Researcher: What surface does the starting nanobody cover on our target, a DAGKc domain-containing protein from fabid plants?

Target sequence: MEQPENPEQPIMADRVIVNGCVTELTLTSNGKLKFTERGQRSLTVEKEVLGFATEGSKIKIRAIVEGGGGGIFCVASSGALVRKDIVVESLSEDSLSLWSQKLRQYIDSLGRPKRLFVFLNPFGGRKSASKIFVDHVKPLFEDADIQITLQETQYQLHAKEVAKSLDLTKYDGIVCVSGDGILVEVG

Starting nanobody: EVQLVESGGGLVQPGGSLRLSCAASGFTSIFFIDSWVRQAPGKGLEWVSYIFSIIGLINYADSVKGRFTISRDNSKNTLYLQMNSLRAEDTASYYCARLDFLHPGTIVWGQGTLVTVSS

Structure prediction before any mutation:
């Protein structure tokens, strides 16, 4: 009788340098990246990886992880999530190409949105909500390879009027960020 | 299957406090925004607060600012709303909602929990 497939069967492995640590980097069939960086790490790509880029001979993985560098405690009861780069070095040219190809294939298979239209409502005086969004939230969309089109609303119902006029075939969703709520439609 | 379940509602006197919880299950992404929305009897929906999952960006409706505090416990995948200095006009059904930016489709809503502020 055949045994069931191991859900964490490695489909790629290489000896590399990850954030300065020599380790074996493994991609499993169920989408986990395993390596050692101050202890063993296992990132679920679907959950914890926003995206990646090849920069010269390196792969920079843009991740969100628990227990950022500044934390004093492990997050056993309350996890702090921080943005972290996982930098992979010491790949041959052929391995770099293959790892980039496999990571791209896996992330593309997740069906993530690529283009979002975002309404931002700067209530009150200055554009403090807009600045917070542009400085802190927009870079996270960019890290996830999501192109956003940002429009500030001018009055309470402006988002509805603009949404009625949009060519929905150009966007994978519409998001309102305001004191009136958040709305997403997938096209 | 994704699910949000609210709890912690009840009857409380004016000036009192309650903490609402919203337990999430079945979600596969960490890039999302969680919201509290309320509906007073016979009224429409009123947004109360939101929190972004990653950067802790938080916002409140003017009517609750200074009295309510939104927070998350990521290890329990639970959203909270601490409501202090409650007033009669806070009487409503309170709903949590999640928007997953990496798997957009619809906003997922909980079933609601009733808060009654009354002498």
């Amino acid at each position: 009788m055949e045994q069931p497939e191991n859900p964490e069967q490695p489909i790629m492995a290489d000896r590399v340098i990850v954030n300065g640590c020599v380790t074996e980097l493994t991609l499993t069939s169920n989408g986990k990246l395993k390596f050692t960086e101050r202890g063993q790490r296992s990132l679920t790509v679907e959950k914890e990886v926003l995206g990646f880029a090849t920069e010269g001979s390196k792969i920079k993985i843009r991740a969100i992880v628990e227990g950022g560098g500044g934390g004093i405690f492990c997050v056993a009861s309350s996890g702090a999530l921080v943005r972290k780069d996982i930098v992979v070095e010491s790949l041959s040219e052929d391995s770099l190409s293959l790892w980039s190809q496999k990571l791209r294939q896996y992330i593309d298979s997740l069906g993530r949105p690529k283009r979002l239209f975002v309404f931002l409502n700067p209530f009150g005086g200055r554009k403090s909500a807009s600045k917070i969004f542009v400085d802190h939230v927009k870079p996270l969309f960019e890290d996830a390879d999501i192109q956003i089109t940002l429009q500030e609303t001018q009055y309470q119902l402006h988002a509805k009027e603009v949404a009625k006029s949009l060519d929905l075939t150009k966007y994978d969703g519409i998001v309102c960020v305001s004191g009136d709520g958040i709305l997403v439609e997938v096209g | 299957e994704v699910q949000l379940v609210e709890s912690g509602g009840g009857l409380v006197q004016p000036g009192g406090s309650l903490r609402l919880s919203c337990a999430a299950s079945g979600f596969t992404s960490i890039f999302f925004i969680d919201s509290w929305v309320r509906q007073a009897p016979g009224k429409g929906l009123e947004w109360v607060s939101y929190i972004f999952s990653i950067i802790g960006l938080i916002n409140y409706a003017d009517s609750v600012k200074g009295r309510f505090t939104i927070s998350r416990d990521n290890s329990k995948n639970t959203l909270y709303l601490q409501m202090n200095s409650l007033r009669a006009e806070d009487t409503a059904s309170y709903y949590c909602a999640r928007l997953d930016f990496l798997h957009p489709g619809t906003i997922v809503w909980g079933q609601g929990t009733l808060v009654t502020v009354s002498s």

Modeller: A largely hydrophobic patch, including target Leu50, Ile64, Val137, Leu140 and Phe141, bordered by charged Glu46, Lys47, Glu48 and Arg112. All three CDR loops reach it. Numbering is sequential along each chain, with no antibody scheme. Every structure and binding outcome here is computed, not measured.

Researcher: Could the binder mutations S35Y, F101N and L102W boost binding? Ser35 has no steady contact, while CDR3's Phe101 meets target Phe141 and Leu102 meets Arg112.

Modeller: No, they likely reduce it, and no reliable complex emerges. Polar asparagine may suit Phe141 poorly, but the three effects cannot be separated.

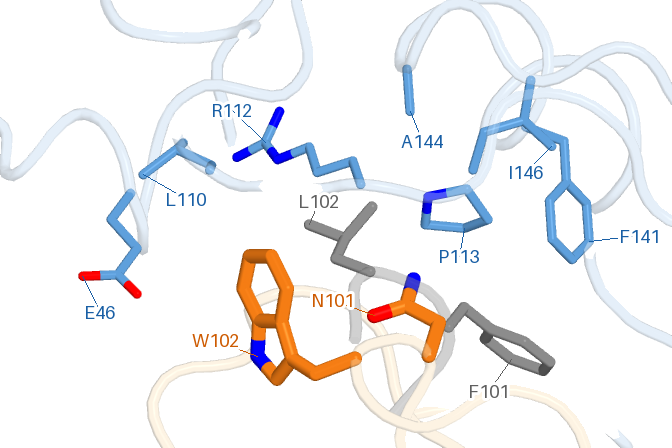
L102W and F101N, overlaid on the earlier pose near target Arg112 and Phe141, with old side chains gray, new ones orange and target residues blue. Here and below, any dashes link polar atoms that lie close in one sampled model; the text counts only contacts that most of the models share.

Researcher: What happens with F31L, F52R and I54F? Phe31 lies against target Leu50, Leu140 and Phe141, Phe52 against Val137, and Ile54 against Ile64 and Leu140.

Modeller: Binding probably deteriorates, and the binder's placement becomes uncertain. Arginine's charge on a hydrophobic surface or crowding at 54 could be responsible.

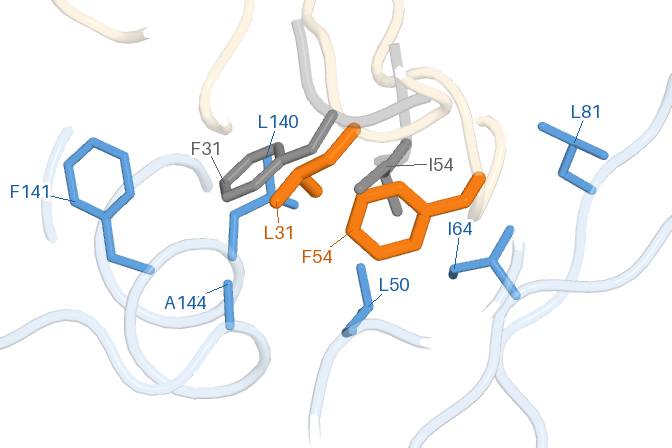
I54F and F31L with target Leu50, Ile64, Leu140 and Phe141.

Researcher: Would one anticipate weaker binding from F101L with P104G? These CDR3 residues touch target Phe141 and Pro113, respectively.

Modeller: Yes, weaker binding is anticipated, with no dependable pose. Losing the aromatic ring, loosening the loop, or both may matter.

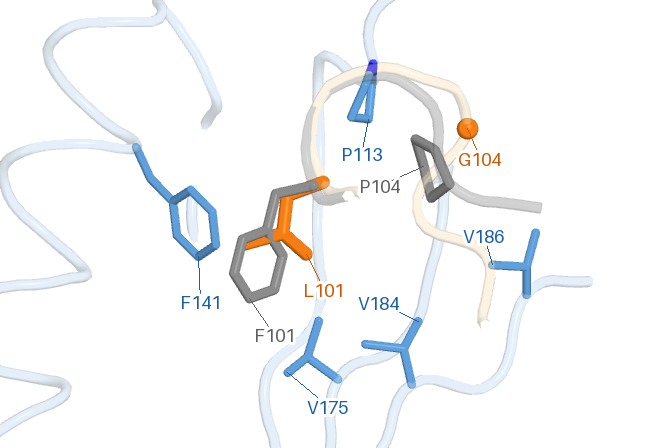
F101L and P104G with target Pro113 and Phe141.

Researcher: Could F101I alone, replacing the ring against target Phe141, strengthen binding?

Modeller: No, it likely weakens it. This single mutation leaves the pose uncertain, suggesting that a smaller, branched side chain cannot match the ring's packing.

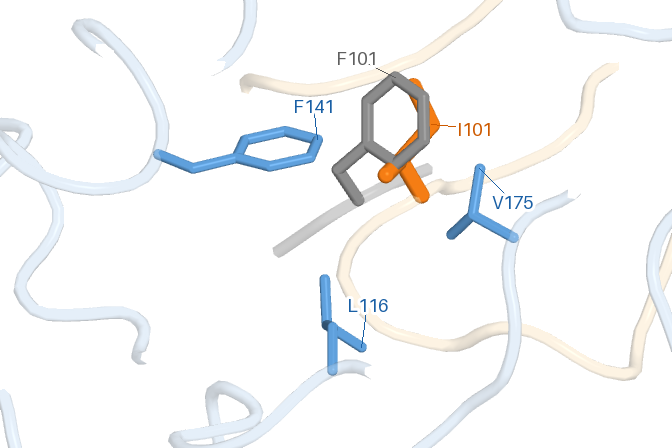
F101I with target Leu116, Phe141 and Val175.

Researcher: How does binding respond to T28K, I55T and L102M? Thr28 in CDR1 hydrogen-bonds to target Glu46, Ile55 in CDR2 touches His136, and Leu102 touches Arg112.

Modeller: It probably stays level, so the starting design stands. Lys28 rests against Glu46 without the hydrogen bond, Thr55 forms one to His136, and Met102 reaches Ala144 as well as Arg112. Gains and losses may cancel.

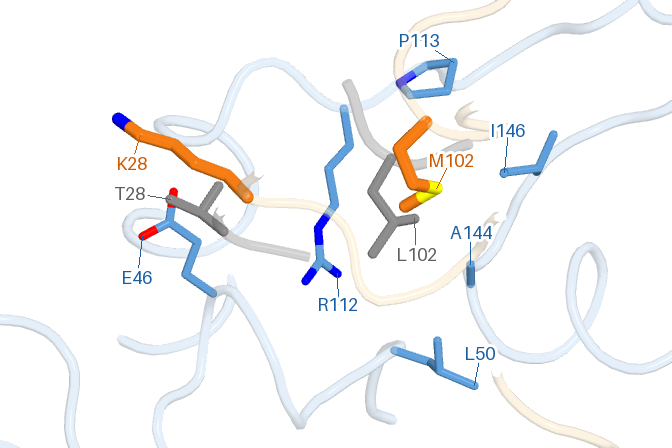
L102M and T28K with target Glu46, Arg112 and Ala144.

Researcher: Should we expect I30F with L102V to bind less well? Ile30 in CDR1 contacts target Lys47, Glu48 and Ile64, and Leu102 contacts Arg112.

Modeller: Yes, weaker binding is expected, and no convincing arrangement appears. The ring may be too bulky at 30, or valine too short at 102.

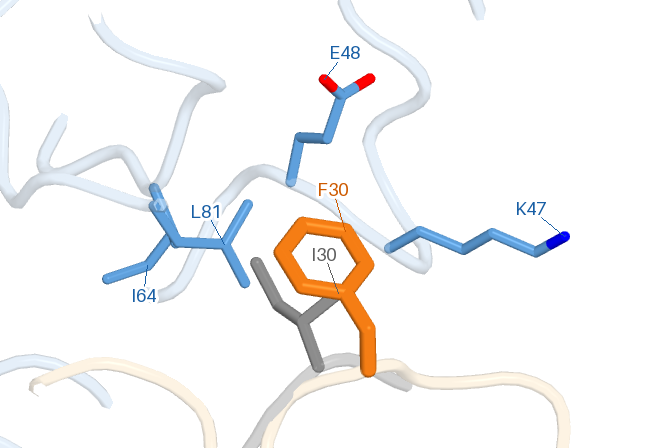
I30F with target Lys47, Glu48, Ile64 and Leu81.

Researcher: Could Y50M improve binding? Tyr50 in CDR2 only grazes target Ser178.

Modeller: No, binding likely stays level. Met50 finds no lasting contact, and the tyrosine apparently contributes little in this pose. Tyr50 stays.

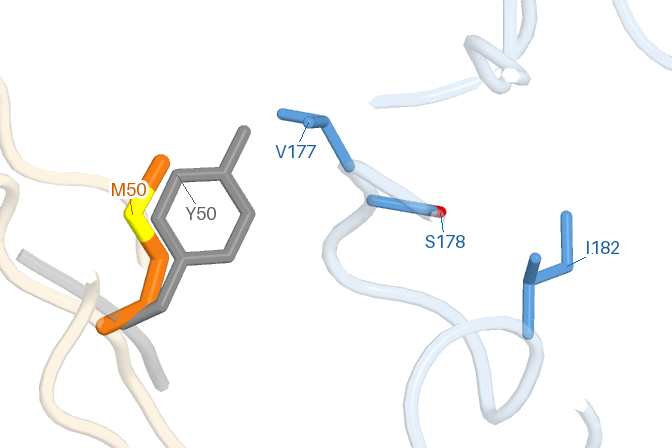
Y50M with target Val177, Ser178 and Ile182.

Researcher: What happens when CDR3 carries I107Y? Ile107 just brushes target Leu183 and Val184.

Modeller: Binding probably improves, making this the running best. Tyr107 has no steady target contact, but binder Ile30 gains a backbone-to-backbone hydrogen bond with target Lys47. The effect may be indirect; the contacts don't show how it arises.

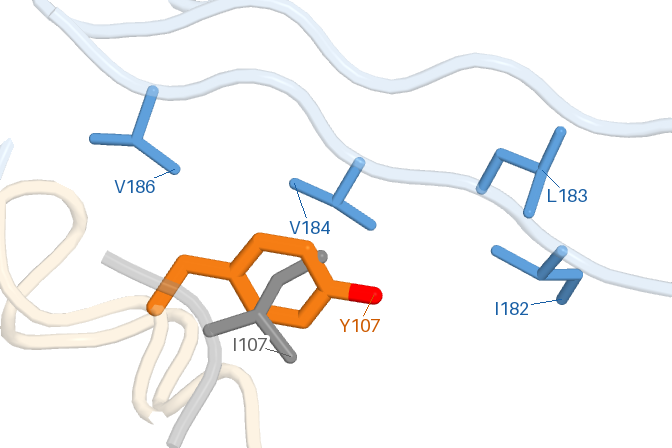
I107Y with target Leu183 and Val184.

Researcher: Would one anticipate F31L, S35F and L99Y to weaken the running best? Phe31 touches target Leu50, Leu140 and Phe141, Ser35 has no stable partner, and Leu99 in CDR3 touches Val184.

Modeller: Yes, weaker binding is anticipated. Leu31 keeps those partners, Phe35 finds none, and Tyr99 only skims Glu185. Binder Ile54 gains target Leu81, while Ile33 loses Ile182. Poorer hydrophobic filling is plausible, though no single mutation can be blamed.

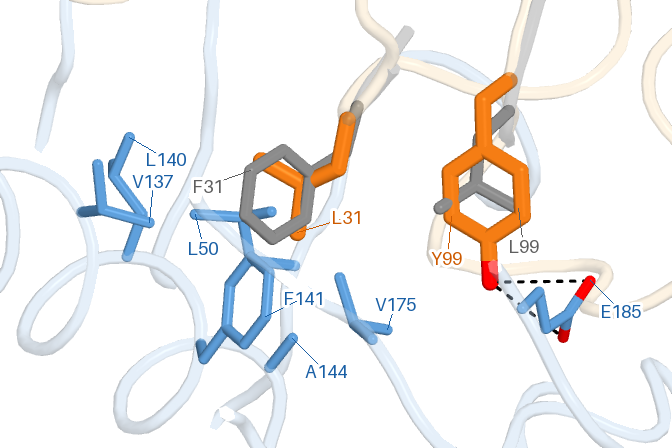
F31L and L99Y with target Leu50, Leu140, Phe141 and Glu185.

Researcher: Could L99Y with F101I boost binding? The existing residues sit against target Val184 and Phe141, respectively.

Modeller: No, they likely reduce it. Both replacements keep those partners, so the contacts don't explain the loss. It does fit the earlier hint that 101 prefers phenylalanine.

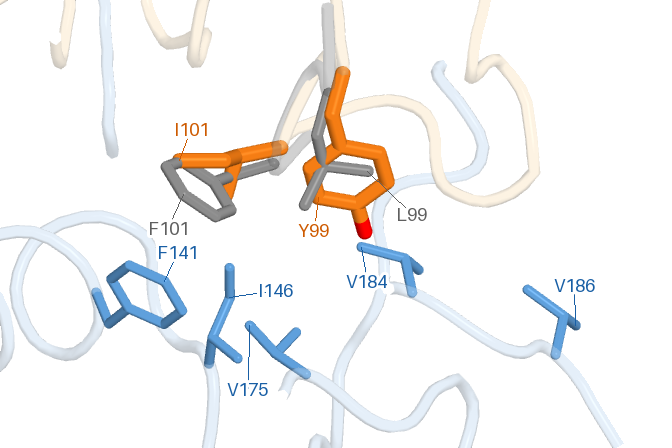
F101I and L99Y with target Phe141, Val175 and Val184.

Researcher: What becomes of binding with I30N, H103G and P104G? Ile30 has its backbone bond to target Lys47 and touches Lys47, Glu48 and Ile64. His103 grazes Leu110 and Pro113, and Pro104 rests on Pro113.

Modeller: It probably improves greatly, and all three carry forward. The pose shifts. Asn30 keeps the Lys47 bond, adds a hydrogen bond to the backbone of target Ile64, and joins binder Phe32 and Ile54 against Leu81. The glycines make only glancing contacts, and binder Leu99 leaves Val184. Asparagine's amide can satisfy exposed backbone as isoleucine cannot, and the glycines may let CDR3 relax, but the credit belongs to the set.

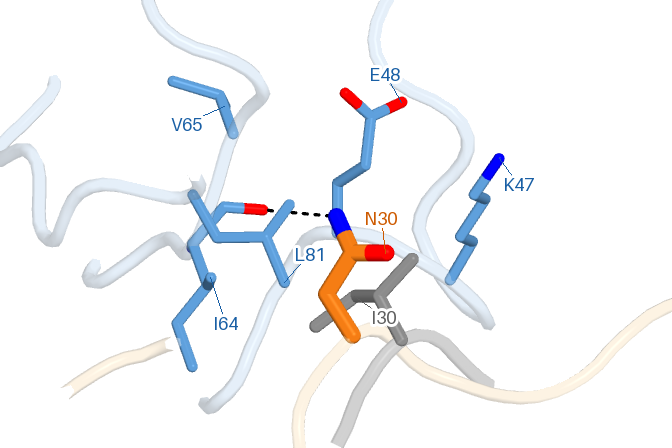
I30N with target Lys47, Ile64 and Leu81.

Researcher: Would one expect I33M to bind less well? Ile33 in CDR1 now sits against target Val177.

Modeller: No, comparable binding is expected, and the running best is unchanged. Met33 only brushes Val177, while framework Asn74 gains a hydrogen bond to target Glu66, perhaps compensating.

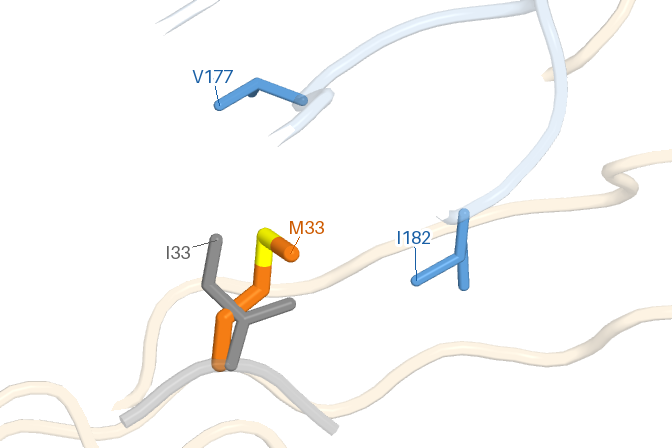
I33M with target Val177 and Ile182.

Researcher: Could I33M together with I54V boost binding? Ile33 contacts target Val177, and Ile54 contacts Ile64, Leu81, Val82 and Leu140.

Modeller: Yes, they likely do, and both carry forward. Met33 packs against Val177, and Val54 keeps all those partners except Leu140. Binder Thr28 gains a backbone hydrogen bond to target Lys47, while Trp47 reaches Ser178 and Tyr50 reaches Val177. Since I33M alone looks neutral, the smaller valine may let the binder settle, by itself or with methionine's help.

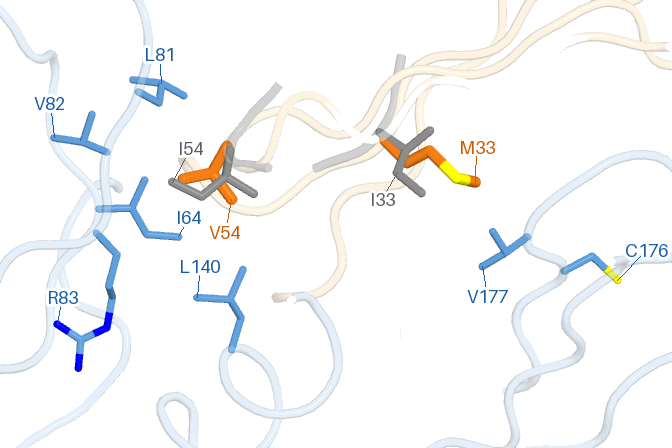
I54V and I33M with target Ile64, Leu81, Val82 and Val177.

Researcher: What happens with S29D? Ser29 in CDR1 lies against target Lys47.

Modeller: Binding probably deteriorates. Asp29 still touches Lys47, but the pose shifts, binder Thr28 loses its backbone bond, and Phe27 leaves target Glu46 and Lys47. A negative charge might seem to suit lysine, yet Glu46 and Glu48 flank it, and the larger side chain may unsettle the loop.

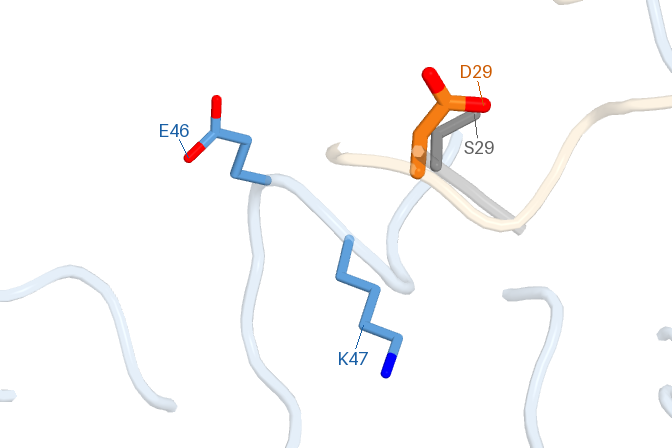
S29D with target Glu46 and Lys47.

Researcher: Would one anticipate weaker binding from S29I, at that same contact with Lys47?

Modeller: Yes, weaker binding is anticipated. Ile29 reaches target Glu48 and Leu50 too, but the Thr28 bond again disappears, along with the Trp47 and Tyr50 contacts just gained. Both replacements suggest that a small residue here preserves the backbone pairing.

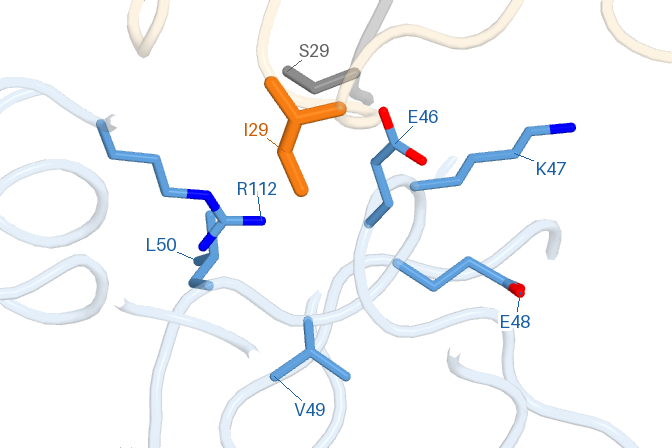
S29I with target Lys47, Glu48 and Leu50.

Researcher: Which design is best overall?

Modeller: The one carrying I30N, I33M, I54V, H103G, P104G and I107Y. It is predicted to bind far better than the start, with a confidently modelled interface.

Final nanobody: EVQLVESGGGLVQPGGSLRLSCAASGFTSNFFMDSWVRQAPGKGLEWVSYIFSVIGLINYADSVKGRFTISRDNSKNTLYLQMNSLRAEDTASYYCARLDFLGGGTYVWGQGTLVTVSS

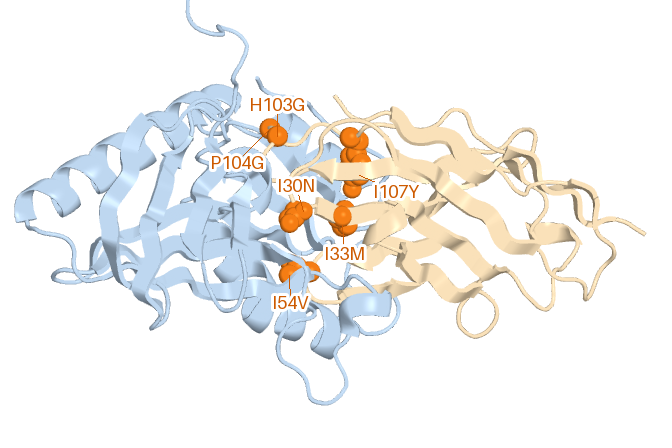
The final complex, with the target pale blue, the binder pale orange and side chains that differ from the start as orange spheres.

Researcher: What does this target want from a binder?

Modeller: The predictions favor hydrophobic packing edged by backbone hydrogen bonds. Binder Phe31 and Phe101 meet target Phe141, Phe52 covers Phe133, Val137 and Val177, Met33 also touches Val177, and compact Val54 fits against Ile64, Leu81 and Val82. At the edge, Thr28 and Asn30 bond to Lys47, Asn30 also bonds to the backbone of Ile64, and Ser29 stays small. CDR3 has glycines at 103 and 104, supported only together with Asn30, and Tyr107, which in the final model touches Leu183 and hydrogen-bonds to the backbone of Cys176.

The predictions argue against replacing Phe101 or enlarging Ser29. On evidence from combined mutations only, they also discourage leucine at 31, charge at 52, and aromatic bulk at 30, 35, 54 or 99. Extra contacts appear to be worth little if they cost the backbone bonds along CDR1.